The target is a YjgF-like protein from the fungus Clonostachys, and the sequence may be just one domain of it: MANESSNENFPGRSQLTDLGVGCFNAPGYSTTFAKFANLSNAVTVPANATIIHITGQLGVNDEGELVAGPAQQLLQAFLNVEKNLLAAGARHGWKSVYKCVAYHSPDLNEERLQIYAGLIKEFCGSNKPSQTSVTVPTLWLGAYIEITVEAVVG
The binder is a nanobody of 124 residues, and it starts from this sequence: QVQLQESGGGLVQAGDSLRLSCAASGREILPYVMGWFRQAPGKEREFVAGISWTGSRTHYADFVKGRFTISRDNVKNTVYLQMNSLKPEDTAVYYCAARRDTDISTSPEEYDYWGQGTQVTVSS

In silico complex, binder last:
């Protein structure tokens, strides 16, 4: 179904609403932060949805080796999430994601956070899933990032 | 700081093809929208093609649609412009540019880093 509404009418209108997911922000700071960070502060999922849970994905290549370079490794983590979304029946990949949790290595800086935010925008498009980003003491293999998502089949 | 270096220009005949390359150094180009612009003598710099961070989105000026293809290799830190069916009016200095944003822009003032340019000359 084509998206007829614009952002100025209803901020929560997106491909996620076509899947029955509701996207909400309280007035004030939540709305400002949602626009800045390309997220929704709250999401609802229909009771009859088939929900996909994606195990945490690292930025590894097909040989299981970490991709060199922070930007390239972050991109690879997003691609690995998408591969498993497609395998589980999310035909539109990241556009079916309603929740994303990113675990960052402790050396996270403003540049890497901006790369992460840009990749969210590239992969999610107009969709604004709920999001959490935190730093953790270590990640497997010494990775920069680990990403887990929840999505709806369809 | 991103440093950009174009190559692959030269003198060709109408109908020929050329492939321009833009090698980047200093930083990974992945978090940049990349663009190609051109400037003929006495004319303003004009947009040719642009490509999003991952390559999922591209945009072309109307005058080059169907003849040129922009691509990027984020591992090699390089952007390409494949130019086919070249015409004398394609003669210009071609510039690679990088924009620290997610959206492709056709306005040169929106781009933060520029290469030195490579000359393309198409003889009639």
């Amino acid at each position: 179904m084509a998206n007829e509404s614009s952002n100025e009418n209803f901020p929560g209108r997106s491909q996620l609403t076509d899947l029955g997911v509701g996207c909400f922000n309280a007035p004030g700071y939540s709305t400002t932060f949602a626009k800045f960070a390309n997220l929704s502060n709250a999401v609802t999922v229909p009771a009859n949805a088939t929900i996909i849970h994606i195990t945490g994905q690292l930025g590894v290549n097909d040989e299981g080796e970490l991709v060199a370079g922070p930007a390239q490794q972050l991109l690879q983590a997003f691609l690995n999430v998408e591969k498993n979304l497609l395998a589980a029946g999310a035909r539109h990949g990241w556009k079916s994601v309603y929740k994303c949790v990113a675990y960052h290595s402790p050396d996270l800086n403003e540049e890497r956070l901006q790369i992460y935010a840009g990749l969210i925008k590239e992969f999610c498009g107009s969709n604004k899933p709920s999001q959490t980003s935190v730093t953790v003491p270590t990640l497997w293999l010494g990775a920069y990032i680990e990403i887990t998502v929840e999505a709806v089949v369809g | 700081q991103v440093q950009l270096q174009e190559s692959g220009g030269g003198l060709v005949q109408a109908g020929d093809s050329l492939r321009l390359s833009c090698a980047a150094s200093g930083r990974e180009i992945l978090p940049y929208v990349m663009g190609w612009f051109r400037q003929a003598p006495g004319k303003e710099r004009e947009f040719v093609a642009g490509i999003s961070w991952t390559g999922s989105r591209t945009h072309y000026a109307d005058f080059v649609k169907g003849r040129f293809t922009i691509s990027r290799d984020n591992v090699k830190n390089t952007v390409y412009l494949q130019m086919n069916s070249l015409k004398p009016e394609d003669t210009a200095v071609y510039y690679c540019a990088a924009r620290r944003d997610t959206d492709i822009s056709t306005s040169p003032e929106e781009y933060d880093y520029w290469g030195q340019g490579t000359q393309v000359t198409v003889s009639s």

Both chains are numbered straight through from their first residue, so the nanobody numbers follow no antibody scheme. Everything below, from the structures to the verdicts of better, worse or no different, is a computer's estimate and not a laboratory measurement.

The site lies mostly on target helices. A71, Q72 and L75 come from one stretch, and E111, Q114, I115, A117, G118, L119, K121, E122 and F123 from another, with N7 and N38 contributed by loops. It mixes greasy side chains (L75, I115, L119, F123) with acids (E111, E122), a lysine and polar amides. The nanobody has three variable loops to meet it with: CDR1, CDR2 and CDR3. For the starting sequence, the model finds no placement on the target that can be trusted.

What if CDR1 takes L30I and P31N while CDR3 takes D103R? Together the three swaps are predicted to be harmful, and the parent sequence stays as it was. L30I reshapes a greasy side chain, P31N trades a rigid residue for a polar one, and D103R reverses a charge. Neither version has a dependable placement, so there are no contacts to explain the result.

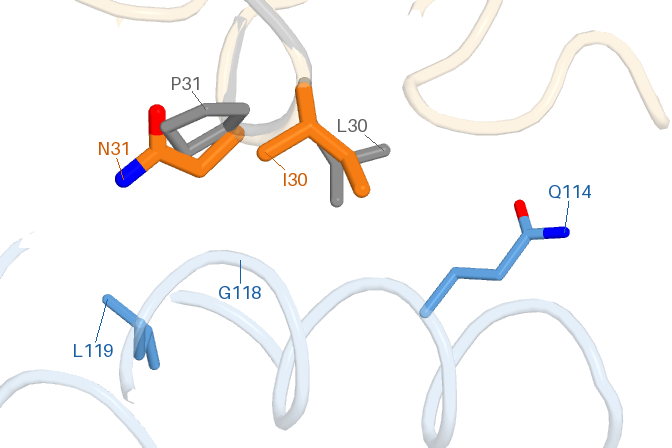
L30I and P31N in close-up, old side chains gray and new ones orange, with target residues Q114, G118 and L119 in blue and the old binder laid onto the new pose. Throughout, dashed lines are the polar contacts of just the one model drawn; the discussion ignores those that don't recur across predictions.

What do R27H and L30I in CDR1 do alongside W53E in CDR2? Predicted binding is reduced, and the trio is dropped. W53E is the most drastic change, an acid in place of a large aromatic ring. The site already holds E111 and E122, so one more negative charge may be unwelcome. That is only an inference, as the model again places neither version reliably.

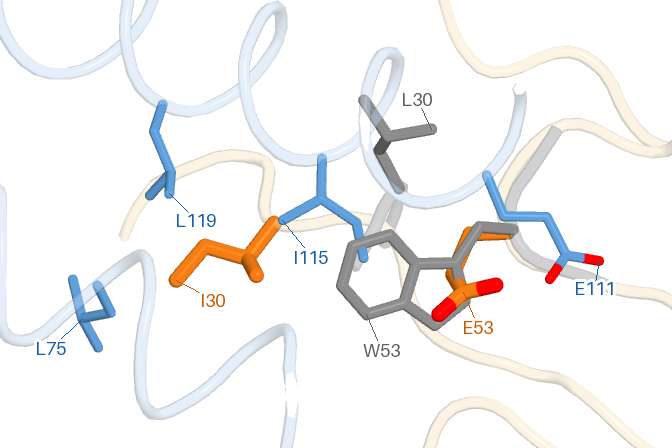
W53E and L30I beside target residues L75, E111, I115 and L119, with the old binder laid onto the new pose.

Can the start of CDR1 be rewritten with R27K and E28T? This pair is predicted to be harmful too, and the parent sequence is kept. R27K preserves the positive charge, while E28T gives up a negative one, so the loss of charge at 28 may matter more. With no trustworthy pose before or after, the contacts cannot confirm it.

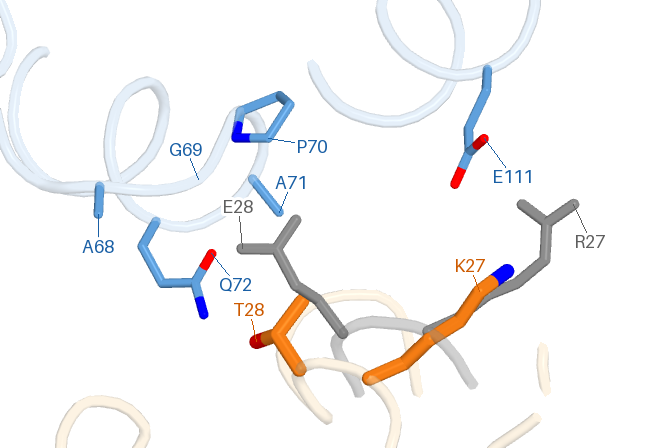
E28T and R27K, with target residues A68, G69, P70, A71, Q72 and E111 drawn.

How does CDR2 respond to S52T and T54I? Predicted binding is improved, and both swaps are carried forward. The parent had no reliable placement to compare with, but now one appears. T52 hydrogen-bonds to the target's E122, while I54 rests against E122 and F123 and its backbone also hydrogen-bonds to E122. A greasy isoleucine probably suits F123 better than the more polar threonine did, though the two swaps were not tested apart.

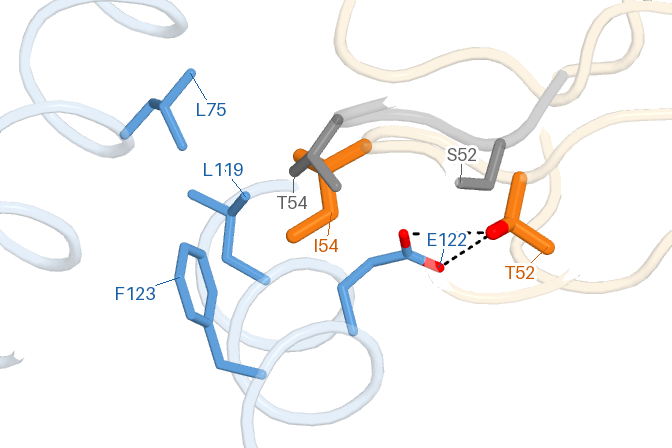
T54I and S52T, with target residues L75, L119, E122 and F123 drawn.

What follows from P31G in CDR1, W53H in CDR2 and R100A in CDR3? The trio is predicted to be very helpful, a large gain, and it joins the parent sequence. The binder shifts on the target. P31 had leaned on I115, whereas G31 makes a backbone hydrogen bond to Q114. W53 had covered I115, G118, L119 and E122; H53 keeps G118 and E122 and adds a backbone hydrogen bond to E122. R100 had hydrogen-bonded to Q114, and A100 only grazes it. Nearby, R27 moves its salt bridge from E111 to E110 while resting on E111. E28 exchanges a side-chain hydrogen bond to A71's backbone for packing against A71, and L30 lets go of L75. Small, flexible glycine may let CDR1 settle closer, but no single swap can claim the gain.

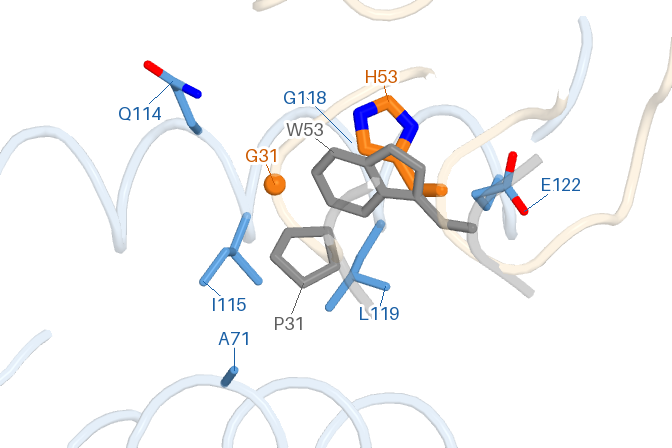
W53H and P31G, with target residues A71, Q114, I115, G118, L119 and E122 drawn.

Does CDR2 accept greasier residues through G55V and R57L? Predicted binding is greatly reduced, and neither swap is kept. In the parent sequence G55 lightly touches E122 and R57 lightly touches K121. With the swaps, the dependable pose disappears. Valine puts a branched side chain where glycine has none, which may crowd the loop against the target, though R57L could share the blame.

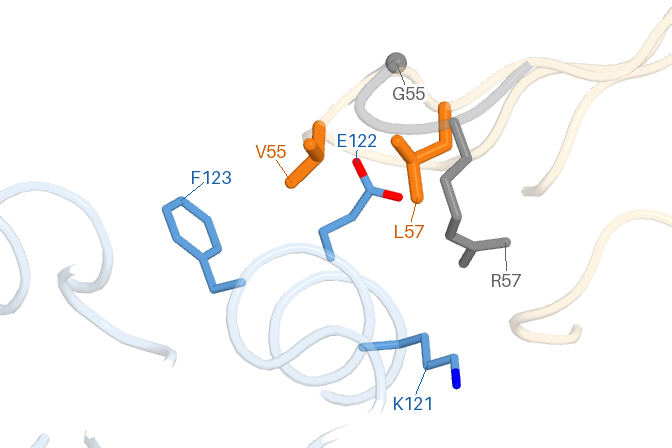
R57L and G55V laid onto the earlier design's pose, with target residues K121, E122 and F123 drawn.

What if L30F enlarges CDR1 while D103S removes a charge from CDR3? The pair is predicted to be very harmful, so the parent sequence stands. L30 had been packed against A71 and I115, and D103 had made slight contact with K121. The model no longer places either residue with confidence. Phenylalanine is greasy like leucine but larger, so it may not fit the same space; the lost aspartate may also count.

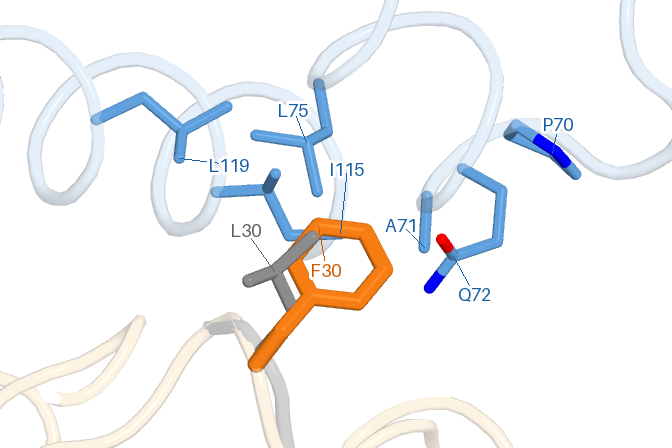
L30F laid onto the earlier design's pose, with target residues P70, A71, Q72, L75, I115 and L119 drawn.

How do T52V and G55F in CDR2 combine with T102V in CDR3? Predicted binding falls far, and all three are left behind. T52 had hydrogen-bonded to E122, G55 had lightly touched it, and T102 had packed against A117 and K121. None of this survives in a reliable pose. Valine is shaped much like threonine but has no hydroxyl, so V52 cannot replace the side-chain hydrogen bond to E122. How much the bulky F55 adds to the damage is unknown.

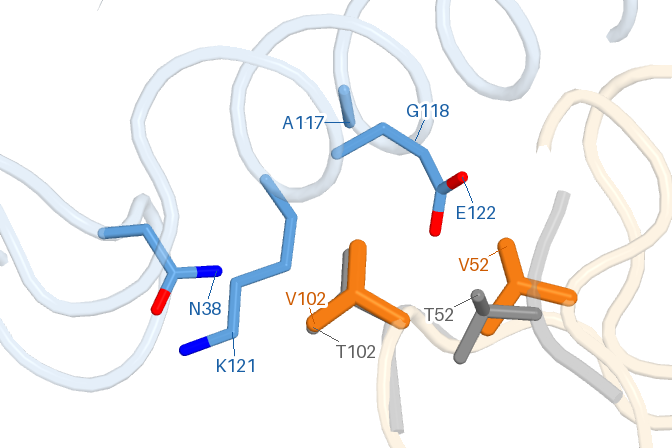
T102V and T52V laid onto the earlier design's pose, with target residues N38, A117, G118, K121 and E122 drawn.

What becomes of CDR2 with H53F and G55L? This is predicted to be very harmful, and the parent sequence is unchanged. H53 had packed against G118 and E122, with a backbone hydrogen bond to E122, next to the light touch from G55. The variant has no trustworthy placement. F53 offers E122 a purely greasy ring in place of a polar one, which may be a poor match, but L55 arrives at the same time and the two effects cannot be separated.

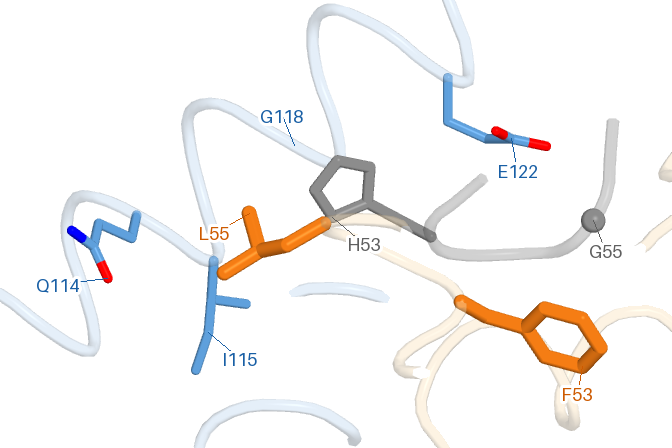
H53F and G55L, with target residues Q114, I115, G118 and E122 drawn.

What do L30N in CDR1 and T52M in CDR2 do together? Predicted binding is again greatly reduced, and the swaps are set aside. L30 had sat against A71 and I115, while T52 had hydrogen-bonded to E122. Both contacts go when the pose stops being dependable. A polar asparagine is a likely mismatch for those greasy neighbors, and methionine has no hydroxyl to offer E122, so either swap could be responsible.

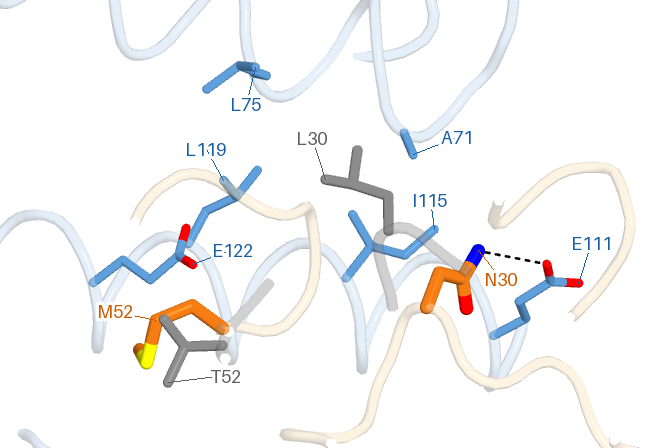
L30N and T52M, with target residues A71, L75, E111, I115, L119 and E122 drawn.

Can the binder take R27N, L30F and R57N at once? The trio is predicted to be very harmful, and nothing is carried forward. R27 had formed a salt bridge with E110 and packed against E111, L30 had covered A71 and I115, and R57 had only brushed K121. The model finds no convincing arrangement for the variant. Asparagine is neutral, so N27 cannot restore the charge pairing with E110, although L30F may hurt as well.

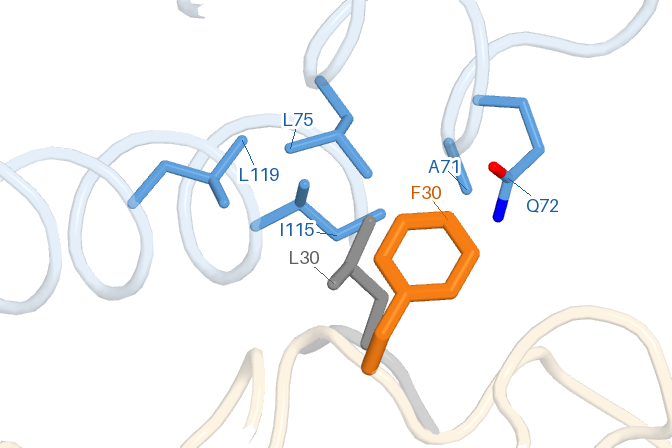
L30F laid onto the earlier design's pose, with target residues A71, Q72, L75, I115 and L119 drawn.

What happens with R27H and G31S in CDR1 and T52P in CDR2? Predicted binding drops by a wide margin, and the parent sequence is retained. Here a pose survives, but it has moved. H27 hydrogen-bonds to E111 in place of R27's salt bridge with E110. S31 packs against I115 but loses the backbone hydrogen bond to Q114, and P52 packs against E122 without the old hydrogen bond. E28 loses both A71 and its backbone hydrogen bond to E111. L30 leaves I115 for Q72 and L75, and I54 gains L75. The new greasy contacts apparently do not repay the polar ones lost, whichever swap is most to blame.

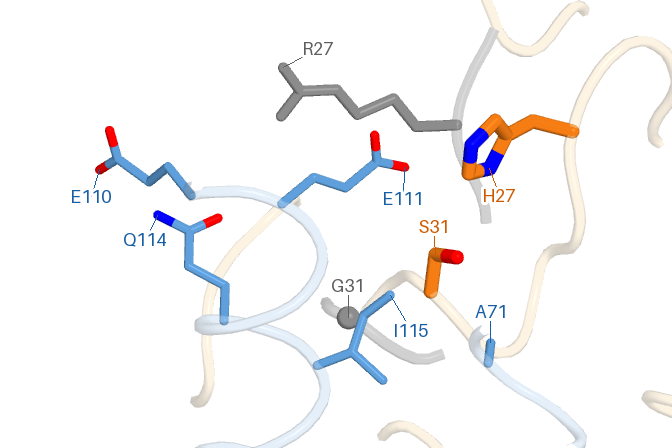
G31S and R27H, with target residues A71, E110, E111, Q114 and I115 drawn.

How does a large residue at 31 fare, with G31M in CDR1 and S56K in CDR2? The pair is predicted to be very harmful and is not kept. M31 packs against E111 and I115, but the backbone hydrogen bond from 31 to Q114 is gone. K56 keeps its backbone hydrogen bond to E122 and packs against E122 and F123, yet loses the serine's side-chain hydrogen bond. R27's salt bridge passes from E110 to E111, E28 leaves A71, and L30 picks up Q72 and L75. Methionine's bulk probably pushes CDR1 out of its earlier position, but S56K is not cleared.

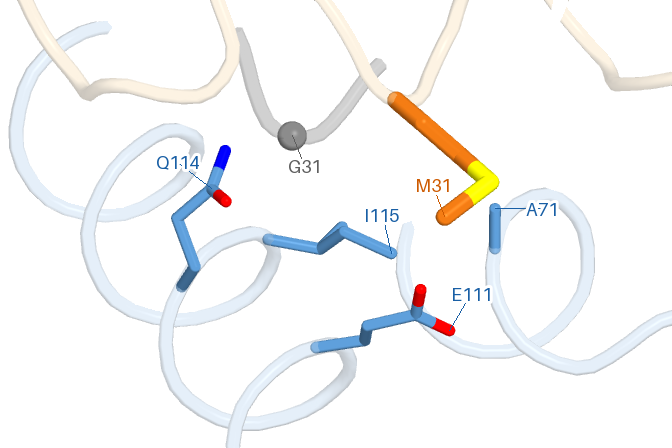
G31M, with target residues A71, E111, Q114 and I115 drawn.

What do T58I at the end of CDR2 and S105L in CDR3 change? Predicted binding is improved, and both swaps enter the parent sequence. Their own contacts say little about why. T58 had no lasting contact and I58 only grazes N7, while residue 105 has none before or after. Elsewhere, I54 now reaches L75 and S56 packs against E122, while H53 stops packing against E122. The added greasy contact at L75 may help, but the cause remains unclear.

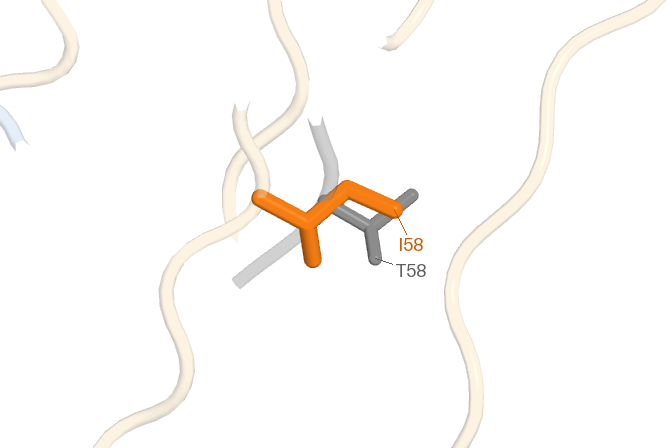
T58I, with no target residue close enough to be drawn.

Does the binder accept R27K in CDR1 with R57L and I58V in CDR2? The three are predicted to be harmful, and the parent sequence holds. K27 still packs against E111, as R27 did. R57 had packed against N7, but L57 only skims E122, and V58 loses the faint touch that I58 had on N7. Leucine is shorter than arginine, so the weaker hold on N7 may be part of the cost.

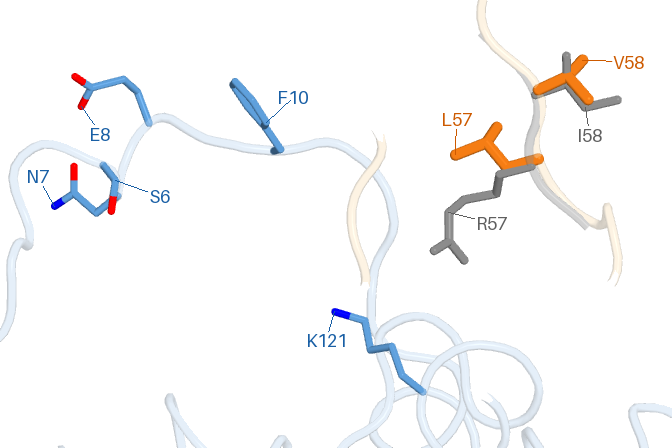
R57L and I58V, with target residues S6, N7, E8, F10 and K121 drawn.

What if G31L, H53W and R57E arrive together? Predicted binding is greatly reduced, and none of them stays. The pose shifts. L31 packs against A71 and I115 but gives up the backbone hydrogen bond to Q114. W53 covers I115, G118 and E122 and keeps its backbone hydrogen bond to E122. E57 loses N7. T102 gains a hydrogen bond and D103 a salt bridge, both with K121, while R27 leaves E111 and E28 loses A71 and its backbone hydrogen bond to E111. Bulk at 31 may again be displacing CDR1, though three swaps share the result.

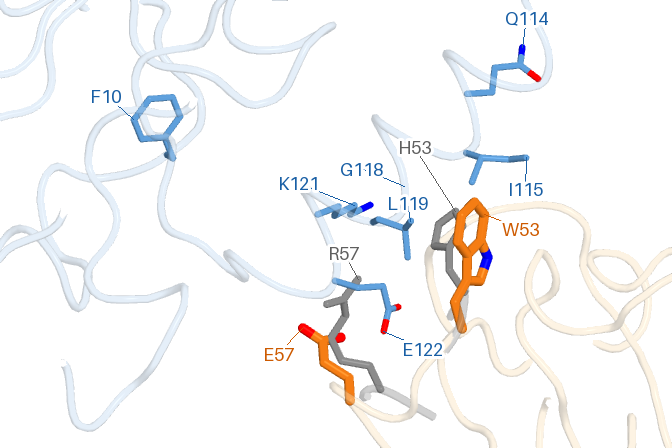
H53W and R57E, with target residues F10, Q114, I115, G118, L119, K121 and E122 drawn.

How much do E28D and Y32S alter CDR1? The pair is predicted to be very harmful, and the parent sequence remains. E28 had packed against A71 with a backbone hydrogen bond to E111, and Y32 had packed against Q114. The variant has no dependable pose. Aspartate keeps the charge on a shorter side chain, whereas serine removes a whole aromatic ring, so Y32S looks like the larger loss, but the trial does not prove it.

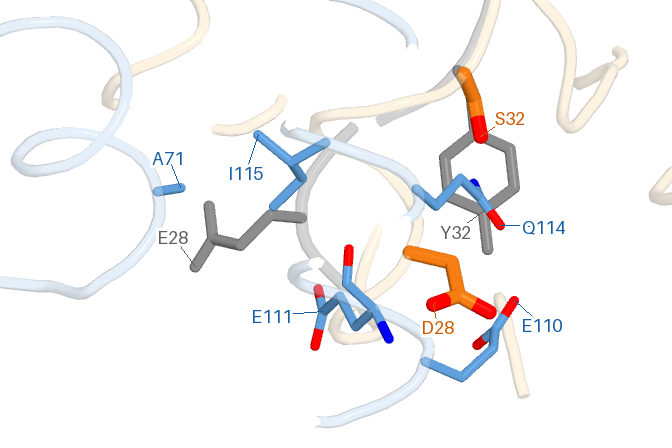
E28D and Y32S laid onto the earlier design's pose, with target residues A71, E110, E111, Q114 and I115 drawn.

What does L30F do when L105Y accompanies it in CDR3? Predicted binding is far lower, and both swaps are rejected. L30 had packed against A71, I115 and L119, while L105 had no lasting contact with the target. The pose is lost. The old contacts point to position 30, where the larger, flat ring may not fit as leucine does, but L105Y could still disturb CDR3 in a way the contacts do not show.

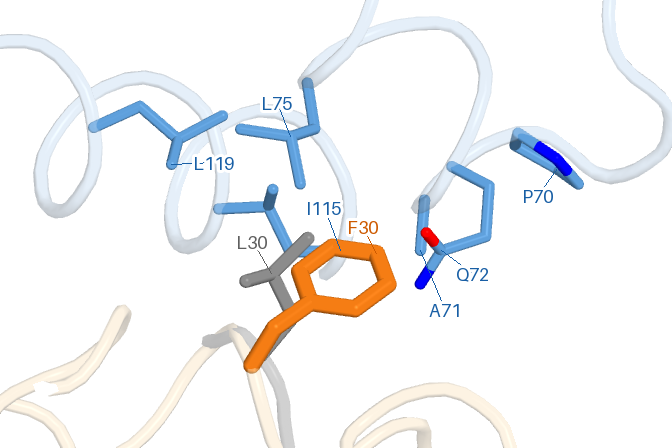
L30F laid onto the earlier design's pose, with target residues P70, A71, Q72, L75, I115 and L119 drawn.

With every trial told, the best design is the parent sequence that came out of T58I and S105L. It carries seven swaps, P31G, S52T, W53H, T54I, T58I, R100A and S105L, and is predicted to bind far better than the start: QVQLQESGGGLVQAGDSLRLSCAASGREILGYVMGWFRQAPGKEREFVAGITHIGSRIHYADFVKGRFTISRDNVKNTVYLQMNSLKPEDTAVYYCAARADTDILTSPEEYDYWGQGTQVTVSS

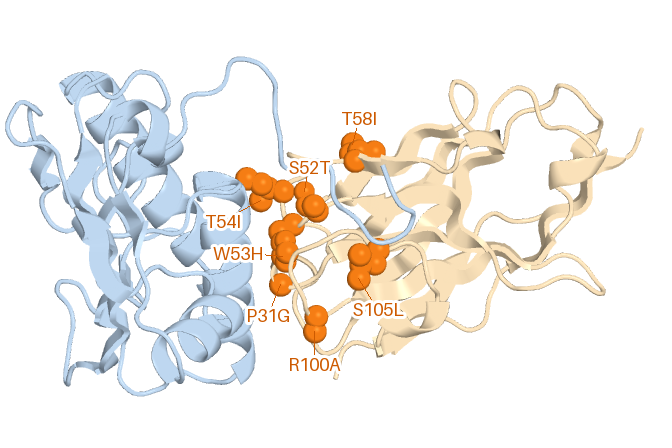
The whole final complex, target in pale blue and binder in pale orange, with the side chains that differ from the start as orange spheres.

What does this target want from a binder? The predictions favor an interface carried by CDR1 and CDR2, with a smaller part for CDR3. Most swaps were tested in company, so these preferences are leanings, not proofs.

In CDR1, position 30 favors leucine against A71, I115 and L119; trials with isoleucine, phenylalanine or asparagine there all fared worse. Position 31 favors glycine, whose backbone bonds to Q114. Serine, methionine and leucine each came with the loss of that bond. Arginine at 27, glutamate at 28 and tyrosine at 32 are also worth keeping, since no trial that replaced them did better.

In CDR2, E122 is the anchor. Position 52 favors a small side chain with a hydroxyl, and threonine outlasted valine, methionine and proline. Position 54 favors a greasy isoleucine near L75 and F123. Position 55 favors glycine, as every trial with a bulkier residue there did much worse. Histidine at 53 and serine at 56 also serve E122 well, and arginine at 57 supports the edge near N7.

In CDR3, threonine at 102 packs against K121. The benefit that came with isoleucine at 58 and leucine at 105 is real in the predictions but unexplained by contacts. Above all, the predictions advise against adding bulk at 31 or 55, or giving up the hydroxyl at 52, merely to gain more greasy surface.